User: The target is a Streptomyces response regulator transcription factor: MSHREIEVVRLLAEGRSNRAIAEALYLSEATVKTHLVRVHRKLRVDNRAAAVSAAVRRGLLELT
The starting design is an antibody Fv: VH: EVQLVQSGAEVKKPGASVKVSCKASGYNFTSHAMHWVRQAPGQGLEWIGGINIFANVAYYRRKFQGRVTMTADTSTSTVYMELSSLRSEDTAVYYCARLQRNSVRGLNYLDYWGQGTLVTVSS VL: DVQVTQSPSSLSASVGDRVTITCRSSQSVLGSDGKNKLSWYLHKPGKAPQLLIYDASNRASGVPDRFSGSGSGTDFTLTISSLQPEDFATYYCLQLYKNSLTFGQGTKVEIK

Here is the predicted structure of the unmutated complex.
Amino acid sequence: MSHREIEVVRLLAEGRSNRAIAEALYLSEATVKTHLVRVHRKLRVDNRAAAVSAAVRRGLLELT
Amino acid sequence: EVQLVQSGAEVKKPGASVKVSCKASGYNFTSHAMHWVRQAPGQGLEWIGGINIFANVAYYRRKFQGRVTMTADTSTSTVYMELSSLRSEDTAVYYCARLQRNSVRGLNYLDYWGQGTLVTVSS
Amino acid sequence: DVQVTQSPSSLSASVGDRVTITCRSSQSVLGSDGKNKLSWYLHKPGKAPQLLIYDASNRASGVPDRFSGSGSGTDFTLTISSLQPEDFATYYCLQLYKNSLTFGQGTKVEIK
């Protein structure tokens, strides 16, 4: 996964909306949605919680 | 007003298990991880582990790995910590504490705490 | 594993004294965002711990301004400028960096 995709998943793990993620990263909501589509495809998941869990399992993200 | 209300005191024998609950109110339950911290008599604060409720992923200090399970019930806004194979050194006050984490603002601290649950393990 | 050591383990002081407590981390807790992932807590017997300072130097809401935090990287200080009767307690620092949580062993502040 790209650095940007990892940043998006990290903010997702903090319970943020796509709007809040877009604001935090200086991206459009459309760009955040595109990143999330790519993340779901790469991690073979179909929801936001599963995306976070899969990223942790692959060592791409640590939760605290 | 954020509140964390824990279950009442417990007395257990060595080898038993205990399950402590922490009911949250006053905020969006899944937006914050919940952590567990204990204090044994005459000892300092000791981190046990935490649970990311949004992702339903728990993580434990290595010392407790294999003896502790943390779960969340979103329908009741309640987190549980179960500690098994109890020993006398597990006698402590157990606290739940909410994580304030905002990686954009650099926030990372335990902002609200439960009242504590005394667990006594005695023969 | 990040180790966190407080100094002193205990101290005796009188009301009105200036009290200084140090916390040393075995690894830097300075994040890439320029913020130190270190917080300070007050704990009295029979009560829940209370947040005093976050990000090394920011007072939590409702905390009196006699409490201040300073430091960066590995070395941190909590200062109580004029000790009050309600400040006799045990103080803990906590590091929350790189997905680990470690409390210092605590500093007990006792009445002289």
């Amino acid at each position: 996964m790209s650095h940007r995709e990892i940043e998006v998943v990290r903010l997702l793990a903090e319970g943020r909306s796509n709007r809040a993620i877009a604001e935090a990263l200086y991206l459009s909501e459309a760009t955040v949605k595109t990143h999330l589509v790519r993340v779901h495809r790469k991690l073979r998941v179909d929801n936001r919680a599963a995306a976070v869990s899969a990223a942790v399992r692959r060592g791409l993200l640590e939760l605290t | 007003e954020v509140q964390l209300v824990q279950s009442g005191a417990e007395v257990k024998k060595p080898g038993a298990s205990v399950k402590v609950s922490c009911k949250a109110s006053g905020y969006n339950f899944t937006s914050h991880a919940m952590h567990w911290v204990r204090q044994a008599p005459g000892q300092g604060l000791e981190w046990i582990g935490g649970i990311n409720i949004f992702a339903n992923v728990a993580y434990y200090r290595r010392k407790f790995q294999g003896r502790v399970t943390m779960t969340a019930d979103t329908s009741t806004s309640t987190v549980y910590m179960e500690l098994s194979s109890l020993r006398s050194e597990d006698t402590a006050v157990y606290y739940c504490a909410r994580l304030q984490r905002n990686s954009v603002r650099g926030l990372n601290y335990l902002d609200y705490w439960g009242q504590g649950t005394l667990v006594t393990v005695s023969s | 594993d990040v180790q966190v050591t407080q100094s002193p383990s205990s101290l005796s002081a009188s009301v009105g004294d200036r009290v200084t407590i140090t916390c040393r981390s075995s690894q830097s807790v300075l994040g890439s965002d320029g913020k130190n992932k270190l917080s300070w807590y007050l704990h009295k017997p029979g009560k829940a711990p209370q947040l005093l300072i976050y990000d090394a130097s920011n007072r939590a809401s409702g905390v009196p301004d006699r409490f201040s935090g300073s430091g960066s990287g590995t070395d941190f200080t909590l200062t109580i400028s004029s000790l009050q009767p309600e400040d006799f307690a045990t103080y803990y620092c906590l590091q929350l960096y790189k997905n680990s949580l470690t409390f210092g062993q605590g500093t007990k502040v006792e009445i002289k």
How does it sit on the target?

Advisor: Every structure and binding effect here is computed, not measured. Numbering is sequential along each chain.

In CDR-H2, heavy F54 lies against target L12, R48, A49 and V52, with heavy A55 and V57 alongside. In CDR-H3, heavy R101 and S103 engage target E14, while heavy N102 hydrogen-bonds to target R16. Heavy Y59 and light N99 and L101 meet the target's tail, E62 to T64.

User: Do heavy N52->I and N102->D make this a better binder?

Advisor: Yes, they are predicted to. Heavy I52 gives up a hydrogen bond to the target A13 backbone but adds nonpolar contact with target V52, keeping L63. Heavy D102 turns the hydrogen bond with target R16 into a salt bridge, despite sitting near negatively charged target E14. Either swap could be responsible. This becomes the parent, the design the next round builds on.

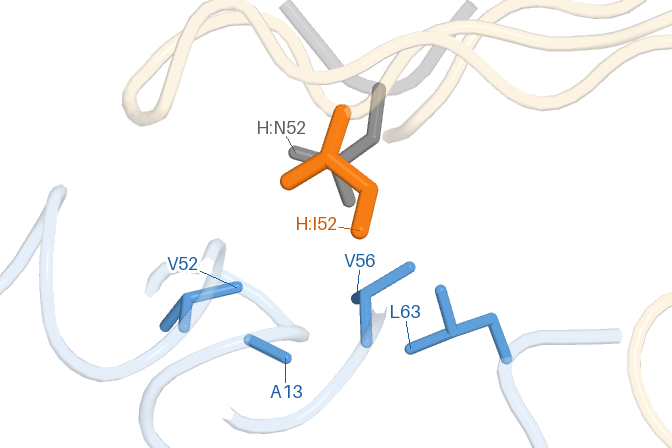
Heavy N52->I beside target A13, V52, V56 and L63, with the old side chain gray, the new one orange and target residues blue. In every panel, a dashed line is a polar contact in that particular model; the text counts only contacts that most of the models share.

User: Does a variant with heavy R101->Y and D102->Y retain, exceed or fall short of the parent's binding?

Advisor: It falls far short in the prediction, with no reliable placement on the target. In the parent, heavy R101 pairs with target E14 and heavy D102 with target R16. Neutral tyrosines cannot form those salt bridges, which may explain the loss.

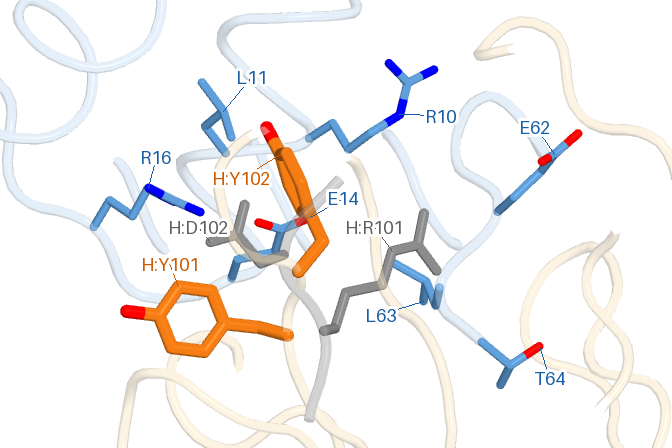
Heavy R101->Y and D102->Y laid onto the parent's pose, near target E14, R16 and T64.

User: What do heavy S31->K, heavy S103->R and light K37->R do to binding?

Advisor: They sharply weaken predicted binding and leave the pose uncertain. Heavy S31 and light K37 only graze the target, whereas heavy S103 hydrogen-bonds to target E14 through both backbone and side chain. A long arginine may not fit there despite its complementary charge, though that swap isn't isolated.

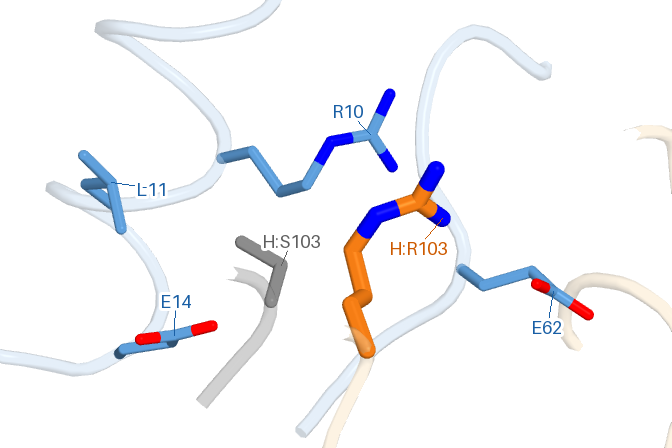
Heavy S103->R with target R10, L11, E14 and E62.

User: How's binding affected by heavy R101->N and light S100->N?

Advisor: Negatively, as modelled. Heavy R101 forms a salt bridge with target E14 and hydrogen-bonds to the tail's backbone; the shorter, neutral asparagine hardly reaches either. Light position 100 makes only glancing contact before and after, so losing the arginine is the likelier cause.

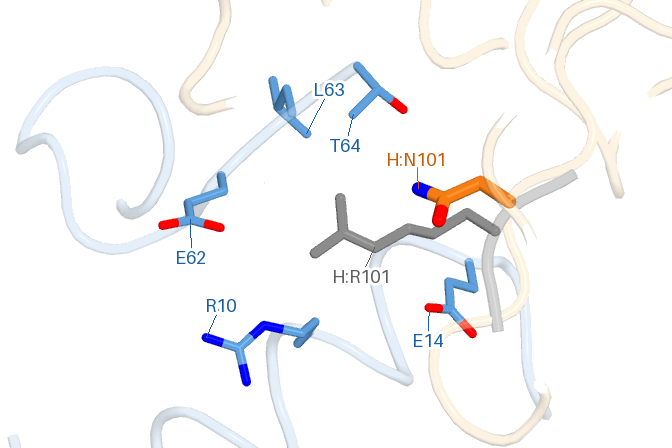
Heavy R101->N with target R10, E14 and E62 to T64.

User: Do heavy I53->V and light Y97->G make a better binder?

Advisor: Yes, by prediction, and both carry forward. Light Y97 only brushes the tail, but the glycine's backbone hydrogen-bonds to target T64, and neighboring light K98 gains a backbone bond with target L63. Removing the ring may let CDR-L3 settle closer. Heavy position 53 has no lasting target contact either way.

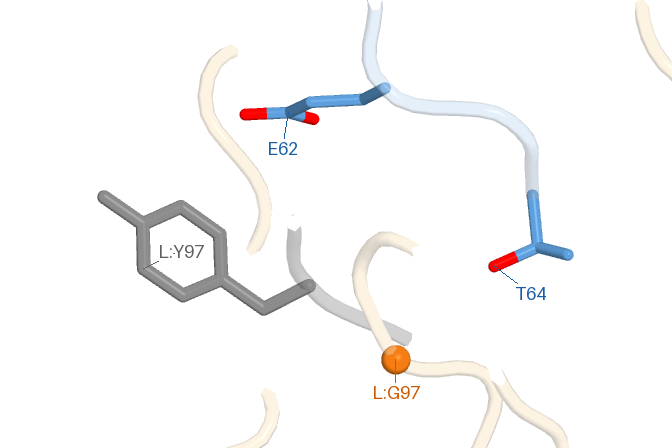
Light Y97->G beside target E62 and T64.

User: With heavy N28->T, heavy L99->I and light L96->I, does binding match, exceed or fall short of the parent's?

Advisor: It is predicted to exceed it, giving a new parent. Light I96 rests against target T64, which the leucine only skims, and the backbones of light N99 and S100 gain hydrogen bonds to that residue, though heavy N108 loses one. Neither new heavy residue steadily touches the target, so a closer fit around the tail is a plausible explanation.

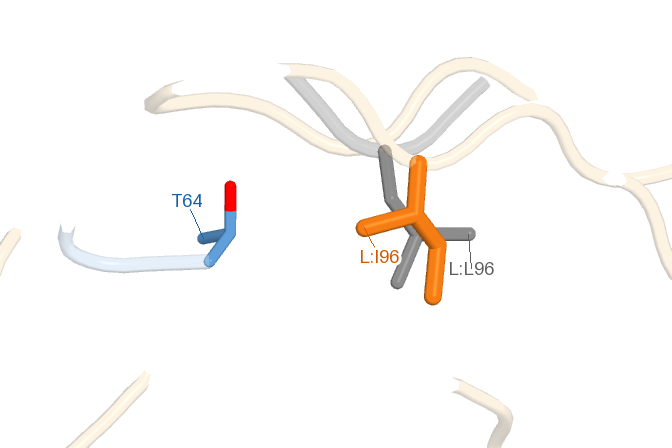
Light L96->I beside target T64.

User: What do heavy V57->L, heavy S103->Y and light N99->I do to binding?

Advisor: They greatly weaken it in the prediction, and no dependable pose emerges. In the parent, heavy V57 fits against target S53 and V56, heavy S103 bonds to target E14, and light N99 bonds to the tail. Added bulk or the loss of small hydrogen-bonding side chains could be to blame.

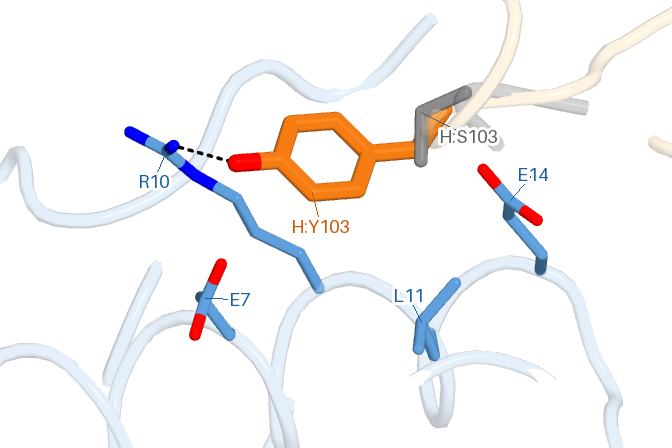
Heavy S103->Y with target E7, R10, L11 and E14.

User: How's binding affected by heavy I99->H, heavy L110->I and light K37->R?

Advisor: Positively, as computed, and all three join the parent. Heavy H99 reaches target T64, which the isoleucine does not, while heavy R101 shifts its salt bridge from target E14 to E62. The other swaps make no steady contact, though indirect effects are possible. Light R37 is tolerated here, suggesting it is not the main problem in round three.

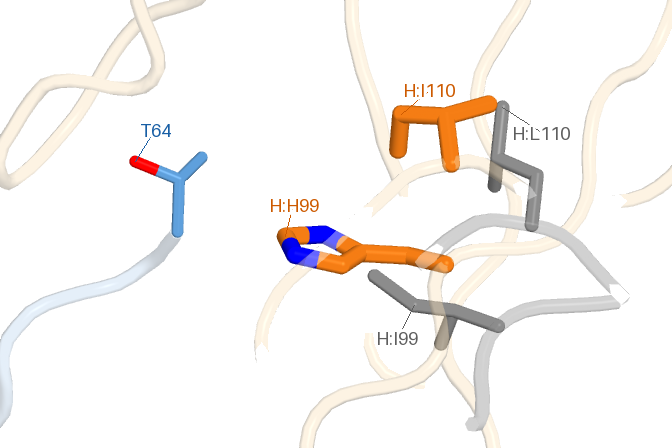
Heavy I99->H and L110->I with target T64.

User: Do heavy H32->Y and A33->G improve the binder?

Advisor: Yes, predicted binding improves, and both are kept. Neither CDR-H1 position holds a target contact before or after, so the contacts don't explain this result.

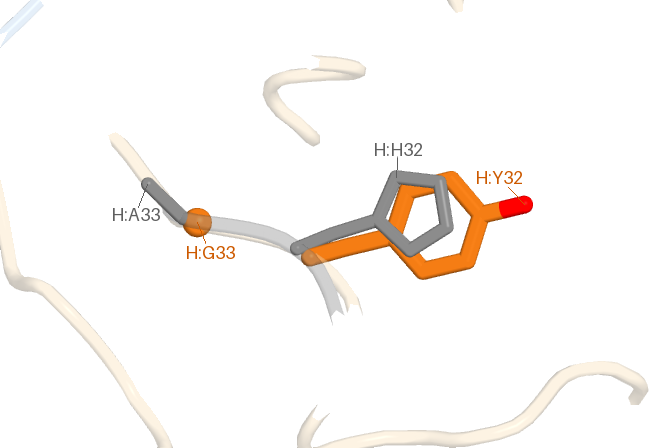
Heavy H32->Y and A33->G, with no target residue close enough to draw.

User: Does the variant with heavy I52->L and F54->W retain, exceed or fall short of the parent's binding?

Advisor: It is predicted to fall far short. Heavy W54 keeps the phenylalanine's contacts and adds hydrogen bonds to the backbone of target L12 and A13, while heavy position 52 moves from target A13 to L63. However, heavy Y59, heavy R101 and light L101 each lose an interaction with the tail. The larger ring or altered branching may shift the binder, so local gains come at a cost elsewhere.

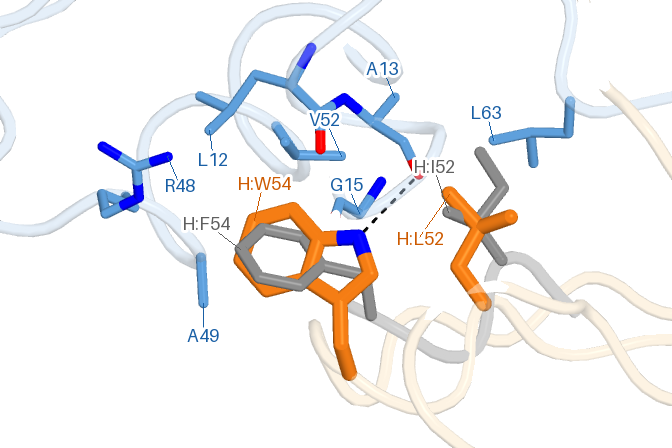
Heavy F54->W and I52->L among target L12, A13, R48, V52 and L63.

User: What do heavy F54->H and light L101->K do to binding?

Advisor: They weaken modelled binding severely. Heavy H54 hydrogen-bonds to the target backbone but loses the phenylalanine's packing against target L12, R48, A49 and V52. Light K101 likewise trades packing against target T64 for a hydrogen bond. Polar bonds seem a poor substitute for nonpolar contact at one or both sites.

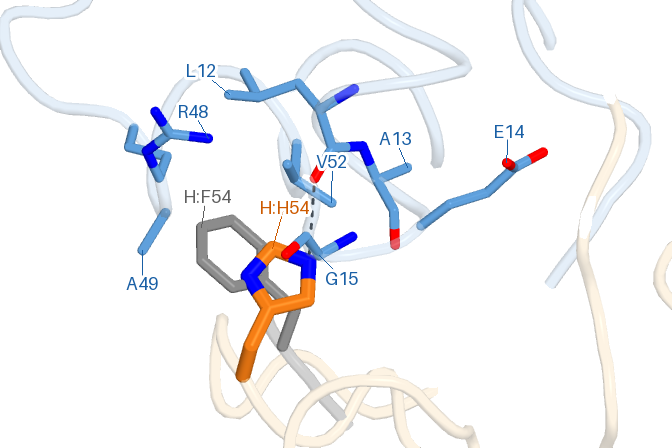
Heavy F54->H with target L12 to G15, R48, A49 and V52.

User: How's binding affected by heavy T30->K, heavy D102->Y and light N99->W?

Advisor: Very negatively, in the prediction. Heavy Y102 lies against target E14 and L63, and the salt bridge to target R16 is gone. Light W99 finds nonpolar contact with target V56 and L61 but drops the hydrogen bonds to target L63 and T64. Heavy position 30 stays peripheral. The lost polar pairings probably outweigh the new packing.

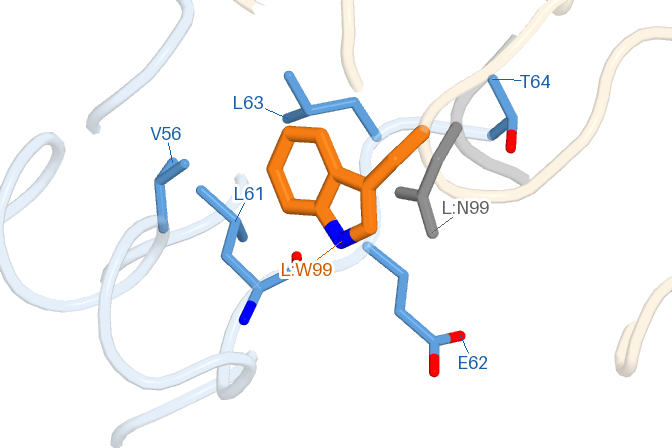
Light N99->W with target V56 and L61 to T64.

User: Do heavy I52->R, light S32->N and light L101->I make a better binder?

Advisor: No, a worse one is predicted. Heavy R52 bonds to the tail's backbone instead of resting on target A13. Light I101, light I96 and heavy R101 all lack the parent's packing against target T64, and light N32 gives up a faint touch on target E62. A looser hold on the tail's end may be the cost.

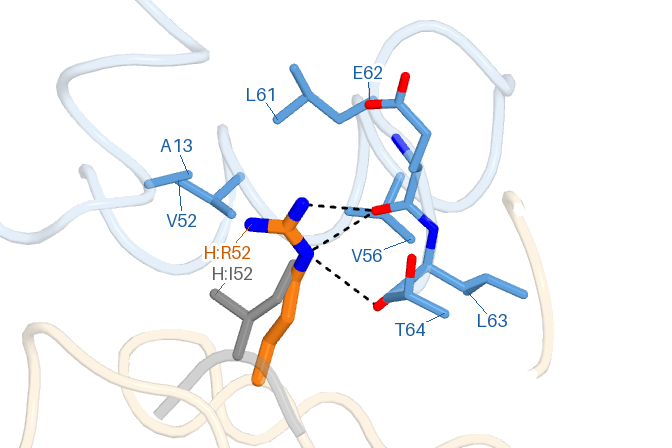
Heavy I52->R with target A13, V52, V56, E62 and L63.

User: With heavy D102->Y, heavy S103->H and light N99->Y, does binding match, exceed or fall short of the parent's?

Advisor: Computed binding falls far short. Heavy Y102 touches target R16 without pairing with its charge, and heavy H103 keeps only the backbone bond to target E14. Light Y99 leans on target E62 instead of bonding to L63 and T64. Each ring removes a polar interaction, so all may contribute.

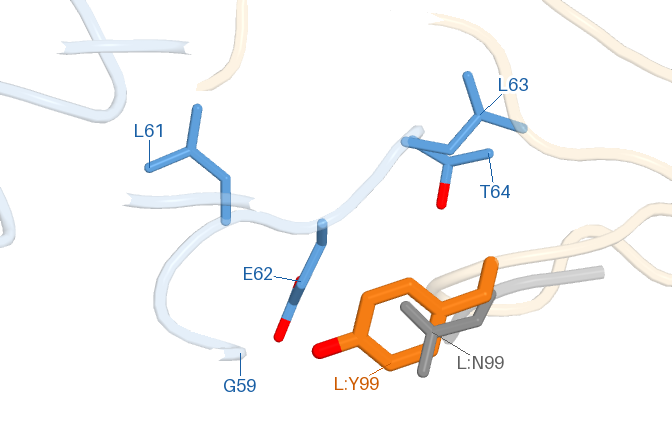
Light N99->Y with target G59 and L61 to T64.

User: What do heavy V57->I, D102->G and N108->Y do to binding?

Advisor: They are predicted to weaken it greatly. Heavy I57 adds contact with target V52, and heavy position 108 stays at the fringe of target T64. Heavy G102 loses the salt bridge to target R16, the likeliest cause, and may also make the loop floppier.

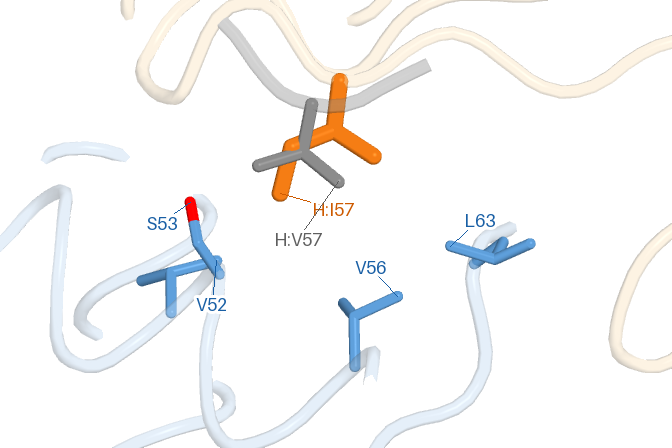
Heavy V57->I with target V52, S53, V56 and L63.

User: How's binding affected by heavy V57->Y and Y59->W?

Advisor: It isn't, really, as modelled, so the parent stays. Heavy Y57 extends its reach to target R57 and L63. Heavy W59 still covers the tail but loses the tyrosine's hydrogen bond to the target L63 backbone, and heavy R101 loses its salt bridge. Gains and losses appear to cancel.

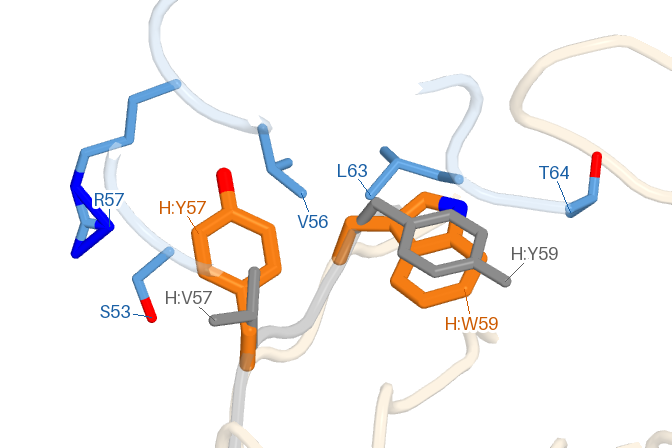
Heavy V57->Y and Y59->W with target S53, V56, R57, L63 and T64.

User: Do heavy T30->F and A55->L make this a better binder?

Advisor: No, a much worse one, by prediction. Heavy L55 touches target A49 and V52 just as the alanine does, but neighboring heavy F54 loses contact with target L12 and R48. Heavy F30 remains marginal, so the bulkier leucine may be levering the F54 ring out of place.

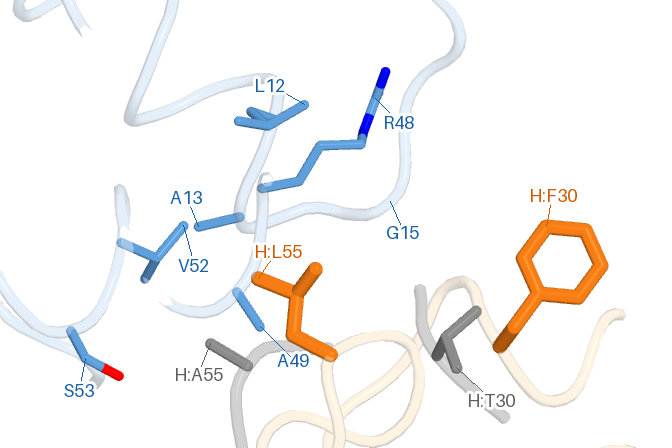
Heavy A55->L and T30->F with target L12, G15, R48, A49 and V52.

User: Which design comes out best, and what does this target want?

Advisor: The best is the parent from round nine: VH: EVQLVQSGAEVKKPGASVKVSCKASGYTFTSYGMHWVRQAPGQGLEWIGGIIVFANVAYYRRKFQGRVTMTADTSTSTVYMELSSLRSEDTAVYYCARHQRDSVRGLNYIDYWGQGTLVTVSS VL: DVQVTQSPSSLSASVGDRVTITCRSSQSVLGSDGKNRLSWYLHKPGKAPQLLIYDASNRASGVPDRFSGSGSGTDFTLTISSLQPEDFATYYCLQIGKNSLTFGQGTKVEIK

It carries heavy N28->T, H32->Y, A33->G, N52->I, I53->V, L99->H, N102->D and L110->I, plus light K37->R, L96->I and Y97->G. It is predicted to bind far better than the start, with a confidently modelled interface.

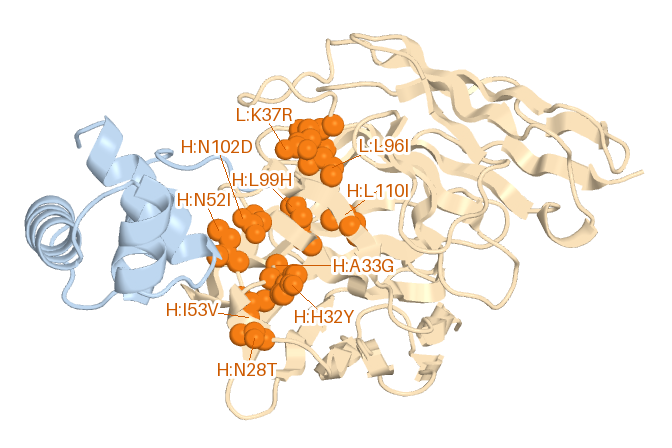
The final complex, with the target pale blue, the binder pale orange and side chains that differ from the start as orange spheres.

Because the swaps come in groups, preferences at single positions are inferences. Against the target's helices, the predictions favor a closely sized nonpolar surface: isoleucine at heavy 52, phenylalanine at heavy 54 and a small alanine at heavy 55. Heavy 57 appears to have room for a tyrosine.

Around target E14 and R16, they favor compact polar residues, with aspartate at heavy 102 for the salt bridge and serine at heavy 103 for hydrogen bonds.

At the target's tail, they favor a long, positive arginine at heavy 101, with glycine at light 97 and asparagine at light 99 in a loop that hydrogen-bonds to target L63 and T64. Heavy Y59 and H99 and light I96 and L101 supply the packing around target T64.

The predictions disfavor combinations that remove the charge at heavy 101 or 102, enlarge heavy 54, 55 or 103 or light 99, or make heavy 52 or 54 polar. Extra contact at one site tends not to help when it loosens the hold on another.